The target was a bacterial response regulatory domain-containing protein: MDKAILCVDDEKSILDSLKGQLKRNLGHDFIIEQAEDAKEAMEVLEELMLEQDIQVVVIVSDWLMPDIKGDEFLTEVHARWPGIKKILLTGHANVDAVQRLTNNDSLYAMLQKPWQEDELINTIQSGL

The starting binder was a nanobody: EVQLVESGGGLVQAGGSLRLSCVASGITLSPHLNAWYRQPPGNERDWVATILNKEPFIADSVKGRFTVSRDNAKNTLYLQMNSLEPEDTATYYCWDNANKIWGQGTLVTVSS

This is the structural model for those sequences.
């Protein structure tokens, strides 16, 4: 079964950076996919996991996306696919969001923007 | 045996302080997400604090009085509780996200 990592962020420059870093370090073992918002991310998850039999193992998602906060998206993903490791990428976190994610056991890790490439890769690999 | 063991609870007078410890054995504590919860007598378990990576997040009801920390070398999560009030009376539990495991709890009783 092929495995994938999904990056979700509404800023294309962030997605380009994430994708480049992940492809250089993990692209020989994982398919690297991206989405610009929660709706597209959900569609990609459904296509990969339900239609193509590709296991998404990690999601790296932005905290504050335009339509749905990243914590709300990650909570919904956890309800449907609890096995996916969810990593939040944010400029800052607030107490309410952390409480919701902790209570629902939805969050594997959080990284701050701007991030270090090696920290991102190590965090992802610790979850595999 | 894989377990989390809380300690440091007990009877304390209002205004006092306690430091709770949660020691992991048979596993390594998550370097990313650990939490403290509490369950007051006859009530639901409430979130108290989360340490996410190295950053603490504290429930509003105890902000400024409680702090959370993790010592990875000792495989231990801590909750420092200051200025304790009778409403802080509860069984306190630690949670490790990586291993999806709860501790057995330690009772804190705050007398007026």
């Amino acid at each position: 079964m092929d495995k994938a990592i999904l990056c979700v962020d509404d800023e294309k420059s962030i997605l380009d950076s994430l994708k480049g870093q992940l492809k250089r370090n993990l692209g020989h073992d994982f398919i690297i996919e991206q989405a610009e918002d929660a709706k597209e991310a959900m569609e990609v998850l459904e296509e990969l996991m339900l239609e193509q039999d590709i296991q998404v193992v990690v999601i790296v998602s932005d905290w504050l996306m335009p339509d749905i906060k990243g914590d709300e998206f990650l909570t919904e993903v956890h309800a449907r696919w609890p096995g996916i490791k969810k990593i939040l990428l944010t400029g800052h976190a607030n107490v309410d969001a952390v409480q919701r994610l902790t209570n629902n056991d939805s969050l594997y890790a959080m990284l701050q923007k701007p991030w270090q490439e090696d920290e991102l890769i190590n965090t992802i690999q610790s979850g595999l | 045996e894989v377990q989390l063991v809380e300690s440091g609870g007990g009877l304390v007078q209002a205004g006092g302080s306690l430091r709770l410890s949660c020691v992991a054995s048979g596993i390594t504590l998550s370097p990313h997400l650990n939490a403290w919860y509490r369950q007051p007598p006859g009530n639901e378990r409430d979130w108290v604090a989360t340490i996410l990576n190295k950053e603490p997040f504290i429930a509003d009801s105890v902000k400024g009085r409680f702090t959370v920390s993790r010592d990875n070398a000792k495989n231990t999560l801590y909750l420092q509780m200051n200025s304790l009030e009778p409403e802080d009376t509860a069984t306190y539990y630690c949670w490790d996200n990586a291993n999806k495991i709860w501790g057995q709890g330690t009772l804190v009783t705050v007398s007026s």

The site spanned the target's Ala93 to Gln112, together with helical Thr123. The binder met it with all three complementarity-determining regions (CDRs) and with framework residues Tyr37 and Trp47. Numbering is sequential along each chain, not by an antibody scheme.

All structures and binding effects described here were computed, not measured. Each step edited the parent, the best design up to that point.

## Step 1: Trp95Tyr

Trp95, in CDR3, lay against target Asp105. With Trp95Tyr, predicted binding improved, and the variant became the parent. Tyrosine contacted target Thr102 and Asn103 and hydrogen-bonded to the latter, while binder Tyr37 lost its bond to that side chain. A smaller ring tipped with a hydroxyl may have suited this polar helix end, although contacts also shifted elsewhere.

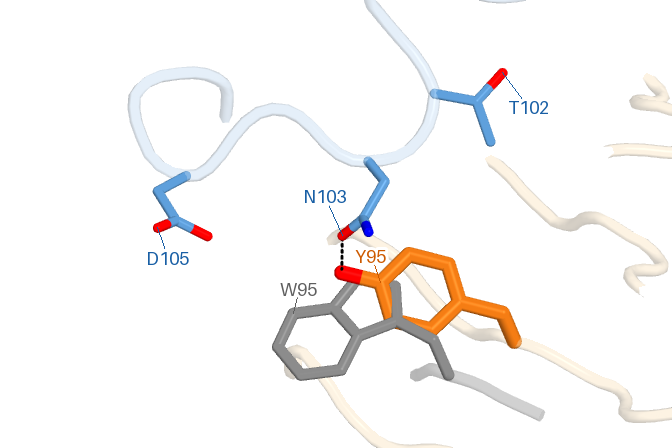
Trp95Tyr near target Thr102, Asn103 and Asp105, with the old side chain gray, the new one orange and target residues blue. Only one of the repeated predictions is pictured each time, with dashes for its possible hydrogen bonds; the discussion ignores those that don't recur across predictions.

## Step 2: Leu33Met and Asn53Gln

Leu33, in CDR1, grazed target Leu101 and Thr102; Asn53, in CDR2, grazed target Gln112 and Glu119. The binder bearing both edits was predicted to engage more tightly than the parent, and replaced it. Met33 settled against target Thr102 and Met110. Gln53 lay against target Leu111 and hydrogen-bonded to Glu119 and the Gln112 backbone. Longer side chains probably closed gaps, but this step could not divide the credit.

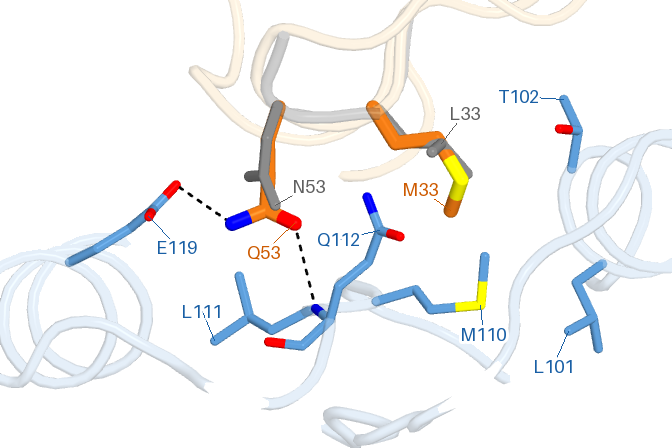
Leu33Met and Asn53Gln among target Leu101, Thr102, Met110, Leu111, Gln112 and Glu119.

## Step 3: Phe57Tyr and Tyr95Asn

Phe57, in CDR2, covered target Ala93, Asn94, Val95 and Val98; binder Tyr95 now only brushed target Thr102. The variant showed a loss in computed affinity. Tyr57 retained only target Ala93 and Val98, and Asn95 had no lasting contact. Hydrogen bonds from binder Glu55 and Asn97 also vanished. Either a hydroxyl on a largely nonpolar patch or the missing ring at 95 could have been responsible.

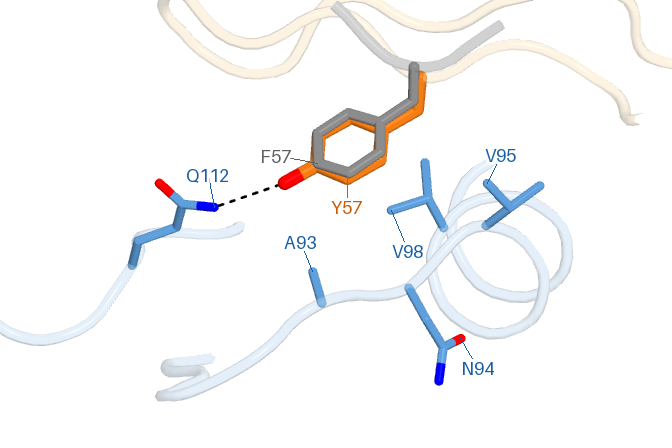
Phe57Tyr beside target Ala93, Asn94, Val95 and Val98.

## Step 4: Tyr95Asp and Ala98Pro

In CDR3, Tyr95 brushed target Thr102, and Ala98 rested against target Tyr108. The variant was predicted to associate far less readily than the parent. Pro98 kept its predecessor's contact, Asp95 made no stable one, and binder Gln53 and Lys100 lost bonds to the target backbone. Proline may have constrained the loop, or aspartate may have been repelled by target Asp105.

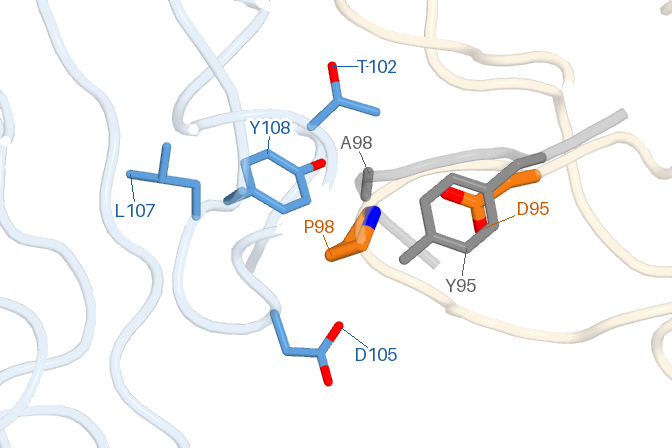
Tyr95Asp and Ala98Pro near target Thr102, Asp105, Leu107 and Tyr108.

## Step 5: Glu55His

Glu55, in CDR2, hydrogen-bonded to target Gln112. The Glu55His variant seemed, in the model, to bind less strongly than the parent. Histidine touched the same residue without the bond, suggesting that proximity was no substitute for a well-placed acceptor.

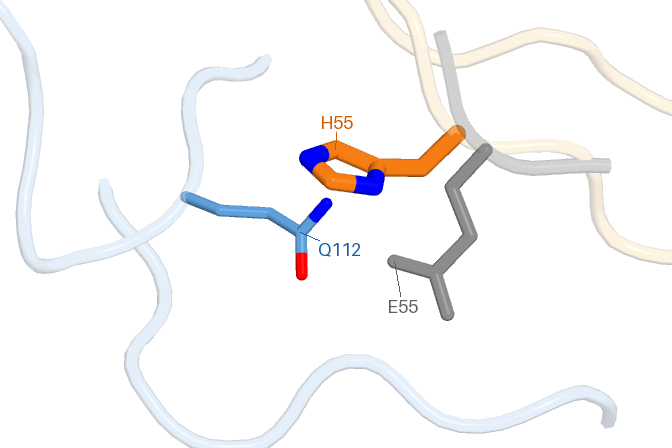
Glu55His beside target Gln112.

## Step 6: Phe57Ser and Ala98Tyr

Binder Phe57 covered the target patch around Val95 and Val98, and binder Ala98 met target Tyr108. With both replaced, predicted binding suffered greatly. The binder could not be placed reliably, so its new contacts were unknown. Removing a ring at one position and adding bulk at the other were both plausible causes.

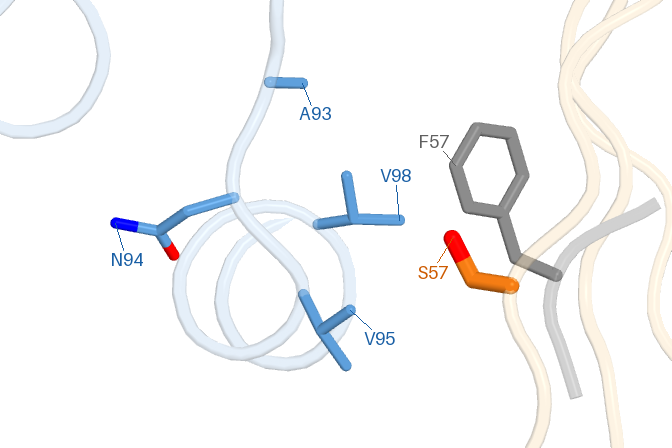
Phe57Ser with target Ala93, Asn94, Val95 and Val98.

## Step 7: Phe57Leu

Here only binder Phe57, over target Ala93, Asn94, Val95 and Val98, was changed. The binder bearing leucine was predicted to engage far less tightly than the parent. Again no dependable arrangement emerged. Hydrophobicity alone was apparently insufficient; the patch probably called for a broad, flat ring.

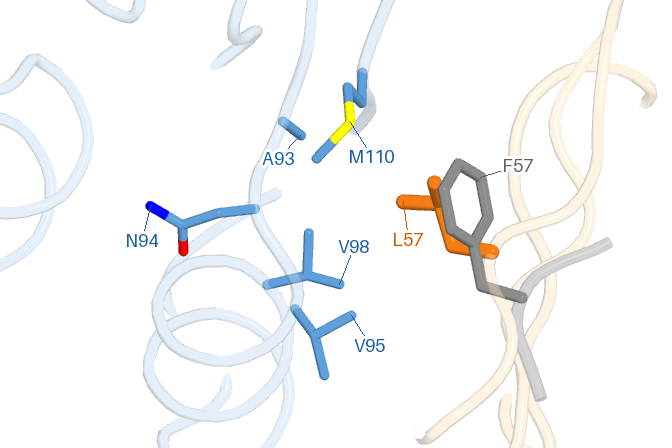
Phe57Leu with target Ala93, Asn94, Val95, Val98 and Met110.

## Step 8: Glu55Ser and Phe57Trp

Binder Glu55 bonded to target Gln112, while binder Phe57 covered the neighboring patch. This pair brought a loss in computed affinity. Trp57 preserved the patch contacts and reached target Gln112, but Ser55 hardly met that residue, and binder Gln53 lost its bond to the Gln112 backbone. The larger ring may have crowded the site, or serine may have been too short.

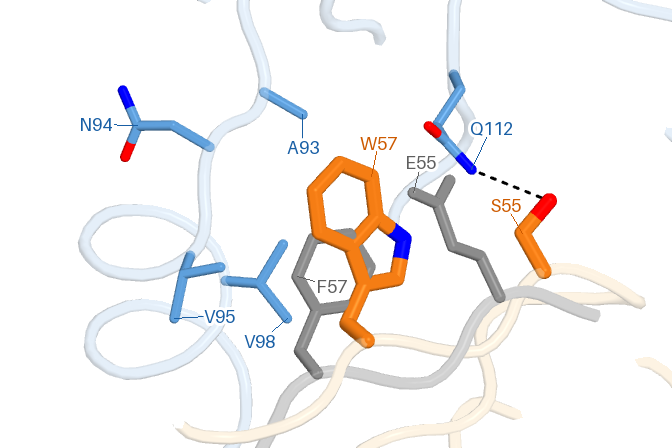
Glu55Ser and Phe57Trp near target Ala93, Asn94, Val95, Val98 and Gln112.

## Step 9: Thr50Ala and Tyr95Leu

Thr50, in CDR2, touched target Val98 and hydrogen-bonded to target Thr102, which binder Tyr95 brushed. The variant was predicted to associate less readily than the parent. Ala50 only skimmed both partners, and Leu95 remained marginal. The lost threonine hydroxyl offered a likely explanation, though leucine could have contributed.

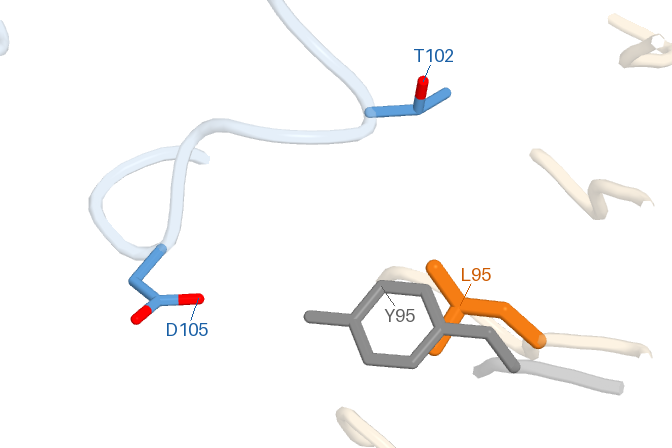
Tyr95Leu near target Thr102 and Asp105.

## Step 10: Thr50Asn

Binder Thr50 gave target Val98 a nonpolar contact and target Thr102 a hydrogen bond. The Thr50Asn variant appeared, by prediction, to bind far less strongly than the parent. Its position on the target was uncertain. Asparagine can hydrogen-bond too, so threonine's compact, branched shape and methyl group probably mattered.

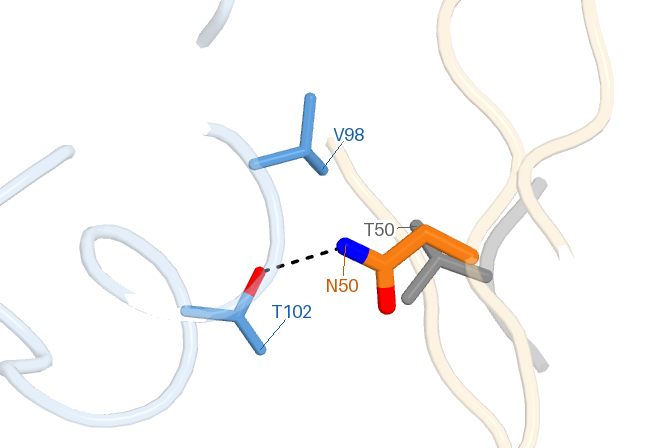
Thr50Asn with target Val98 and Thr102.

## Step 11: Gln53Asn

Binder Gln53 lay against target Leu111 and bonded to Gln112 and Glu119. When asparagine was restored, with binder Met33 retained, predicted binding suffered. Asn53 only grazed target Met110 and Glu119. Binder Asn97 and Lys100 also lost bonds to the target Leu107 backbone, though binder Tyr95 gained one to target Asp105. With the amide unchanged, the result pointed to glutamine's extra reach.

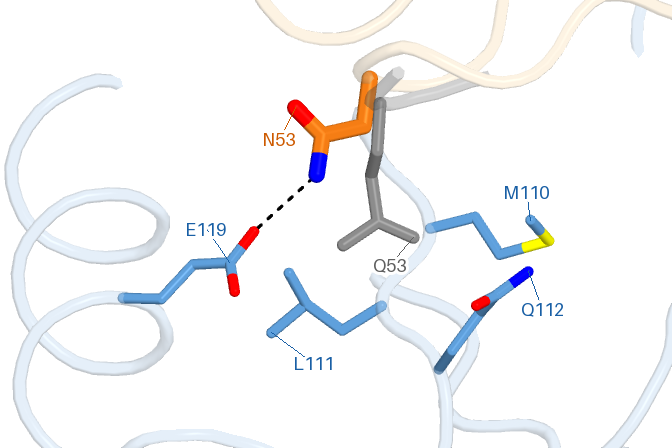
Gln53Asn near target Met110, Leu111, Gln112 and Glu119.

## Step 12: Ala98Lys

Ala98, in CDR3, rested against target Tyr108. The binder bearing lysine there was predicted to engage less tightly than the parent. Lys98 kept the same contact and gained no partner, so the contacts did not explain the decline.

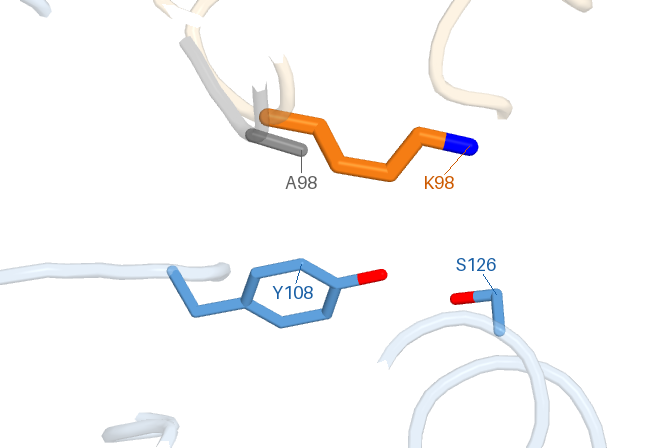
Ala98Lys near target Tyr108 and Ser126.

## Step 13: Gln53Thr and Ala98Ile

Binder Gln53 bridged target Leu111, Gln112 and Glu119; binder Ala98 met target Tyr108. The two edits produced a large loss in computed affinity. Thr53 scarcely reached target Glu119, Ile98 remained against target Tyr108, and binder Asn97 lost its bond to the target Leu107 backbone. Shortening position 53 probably hurt again, but isoleucine's share was unknown.

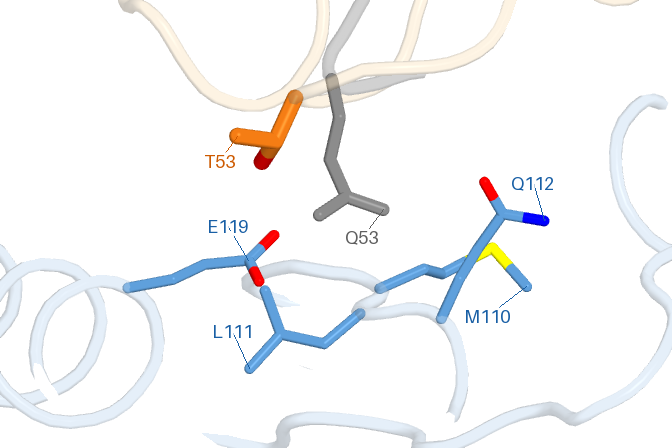
Gln53Thr near target Met110, Leu111, Gln112 and Glu119.

## Step 14: Leu52Asn and Glu55Val

In CDR2, Leu52 lay against target Met110 and Gln112, and Glu55 bonded to the latter. The variant was predicted to associate far less readily than the parent. Asn52 still touched target Met110 and gained a bond to its backbone, but Val55 made no lasting contact, and binder Gln53 lost its hold on target Leu111 and Gln112. The new bond apparently could not offset the wider loosening along this strand.

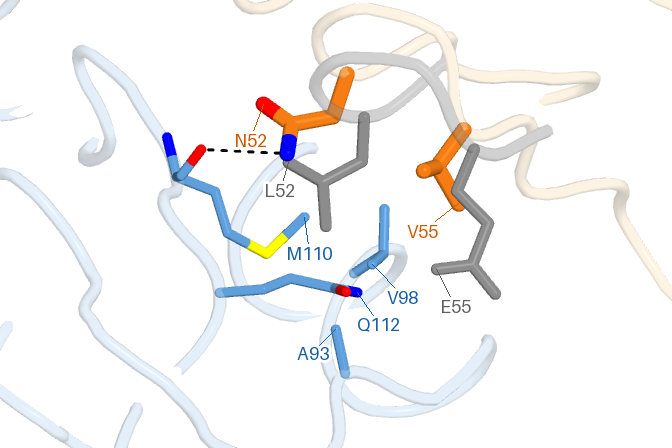
Leu52Asn and Glu55Val near target Ala93, Val98, Met110 and Gln112.

## Step 15: Leu52Arg and Phe57Trp

Binder Leu52 touched target Met110 and Gln112, and binder Phe57 covered the patch around target Val98. In the model, the variant seemed to bind far less strongly than the parent. No trustworthy complex emerged. Since Trp57 had been accommodated in step 8, suspicion fell on the long, charged arginine, or on the combined bulk.

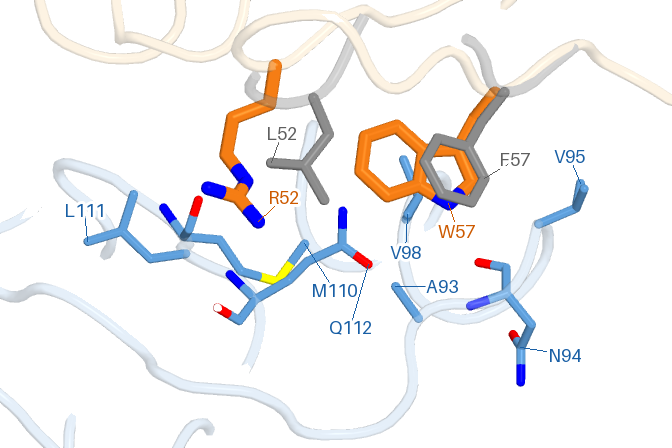
Leu52Arg and Phe57Trp, laid onto the parent's pose, near target Val95, Val98, Met110 and Gln112.

## Step 16: Pro31Val and Asn97Gln

Pro31, in CDR1, had no persistent target contact; Asn97, in CDR3, hydrogen-bonded to the backbone of target Leu107 and Tyr108. With these edits, predicted binding improved, and the variant became the parent. Val31 lightly touched target Thr123 and Ser126. Gln97 lay against target Thr102 and bonded to the backbone of Asn104 and Leu107. Glutamine's reach may have suited this loop, or removing proline may have relaxed CDR1; neither edit was tested alone.

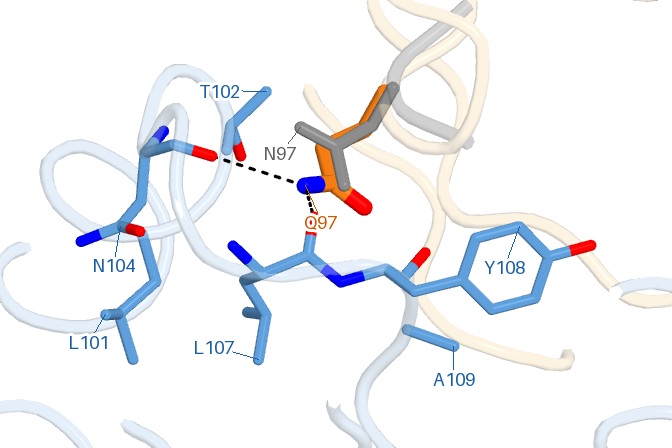
Asn97Gln among target Leu101, Thr102, Asn104, Leu107, Tyr108 and Ala109.

## The resulting design

The best design carried Pro31Val, Leu33Met, Asn53Gln, Trp95Tyr and Asn97Gln. It was predicted to bind far better than the start, through a confidently modelled interface.

Its sequence was: EVQLVESGGGLVQAGGSLRLSCVASGITLSVHMNAWYRQPPGNERDWVATILQKEPFIADSVKGRFTVSRDNAKNTLYLQMNSLEPEDTATYYCYDQANKIWGQGTLVTVSS

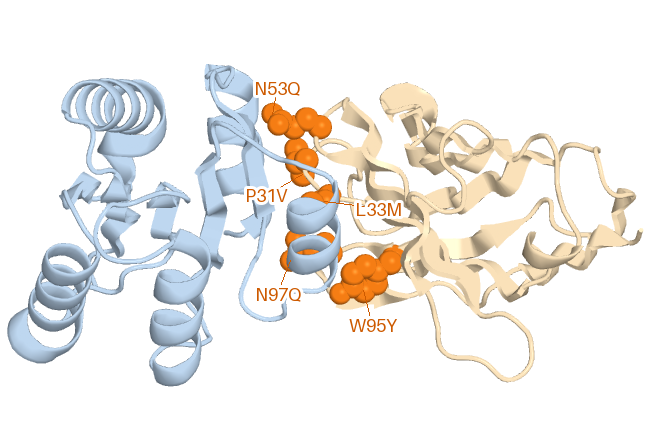
The final complex, with the target pale blue, the binder pale orange and side chains differing from the start as orange spheres.

## What the target favored

Over the target's Ala93 to Val98 patch, the predictions favored phenylalanine at binder position 57, with Trp47 alongside. Binder Thr50 supplied a small side chain able both to touch target Val98 and to bond to Thr102. Binder Met33, Tyr37, Tyr95 and Gln97 also gathered around that threonine, with Tyr95 bonding to target Asn103.

Along the target's Met110 to Gln112 strand, they favored nonpolar Leu52 and polar side chains long enough to hydrogen-bond, Gln53 and Glu55. At the target's Asn104 to Tyr108 loop, the preferred binder offered backbone bonds from Gln97 and Lys100 and kept a small Ala98.

Single edits argued against binder Asn50, Asn53, His55, Leu57 and Lys98. Paired edits cautioned, less conclusively, against polar residues at 52, nonaromatic residues at 95, and proline or bulk at 98. Overall, the predictions favored preserving the nonpolar contacts while giving polar groups enough reach to meet the target's backbone.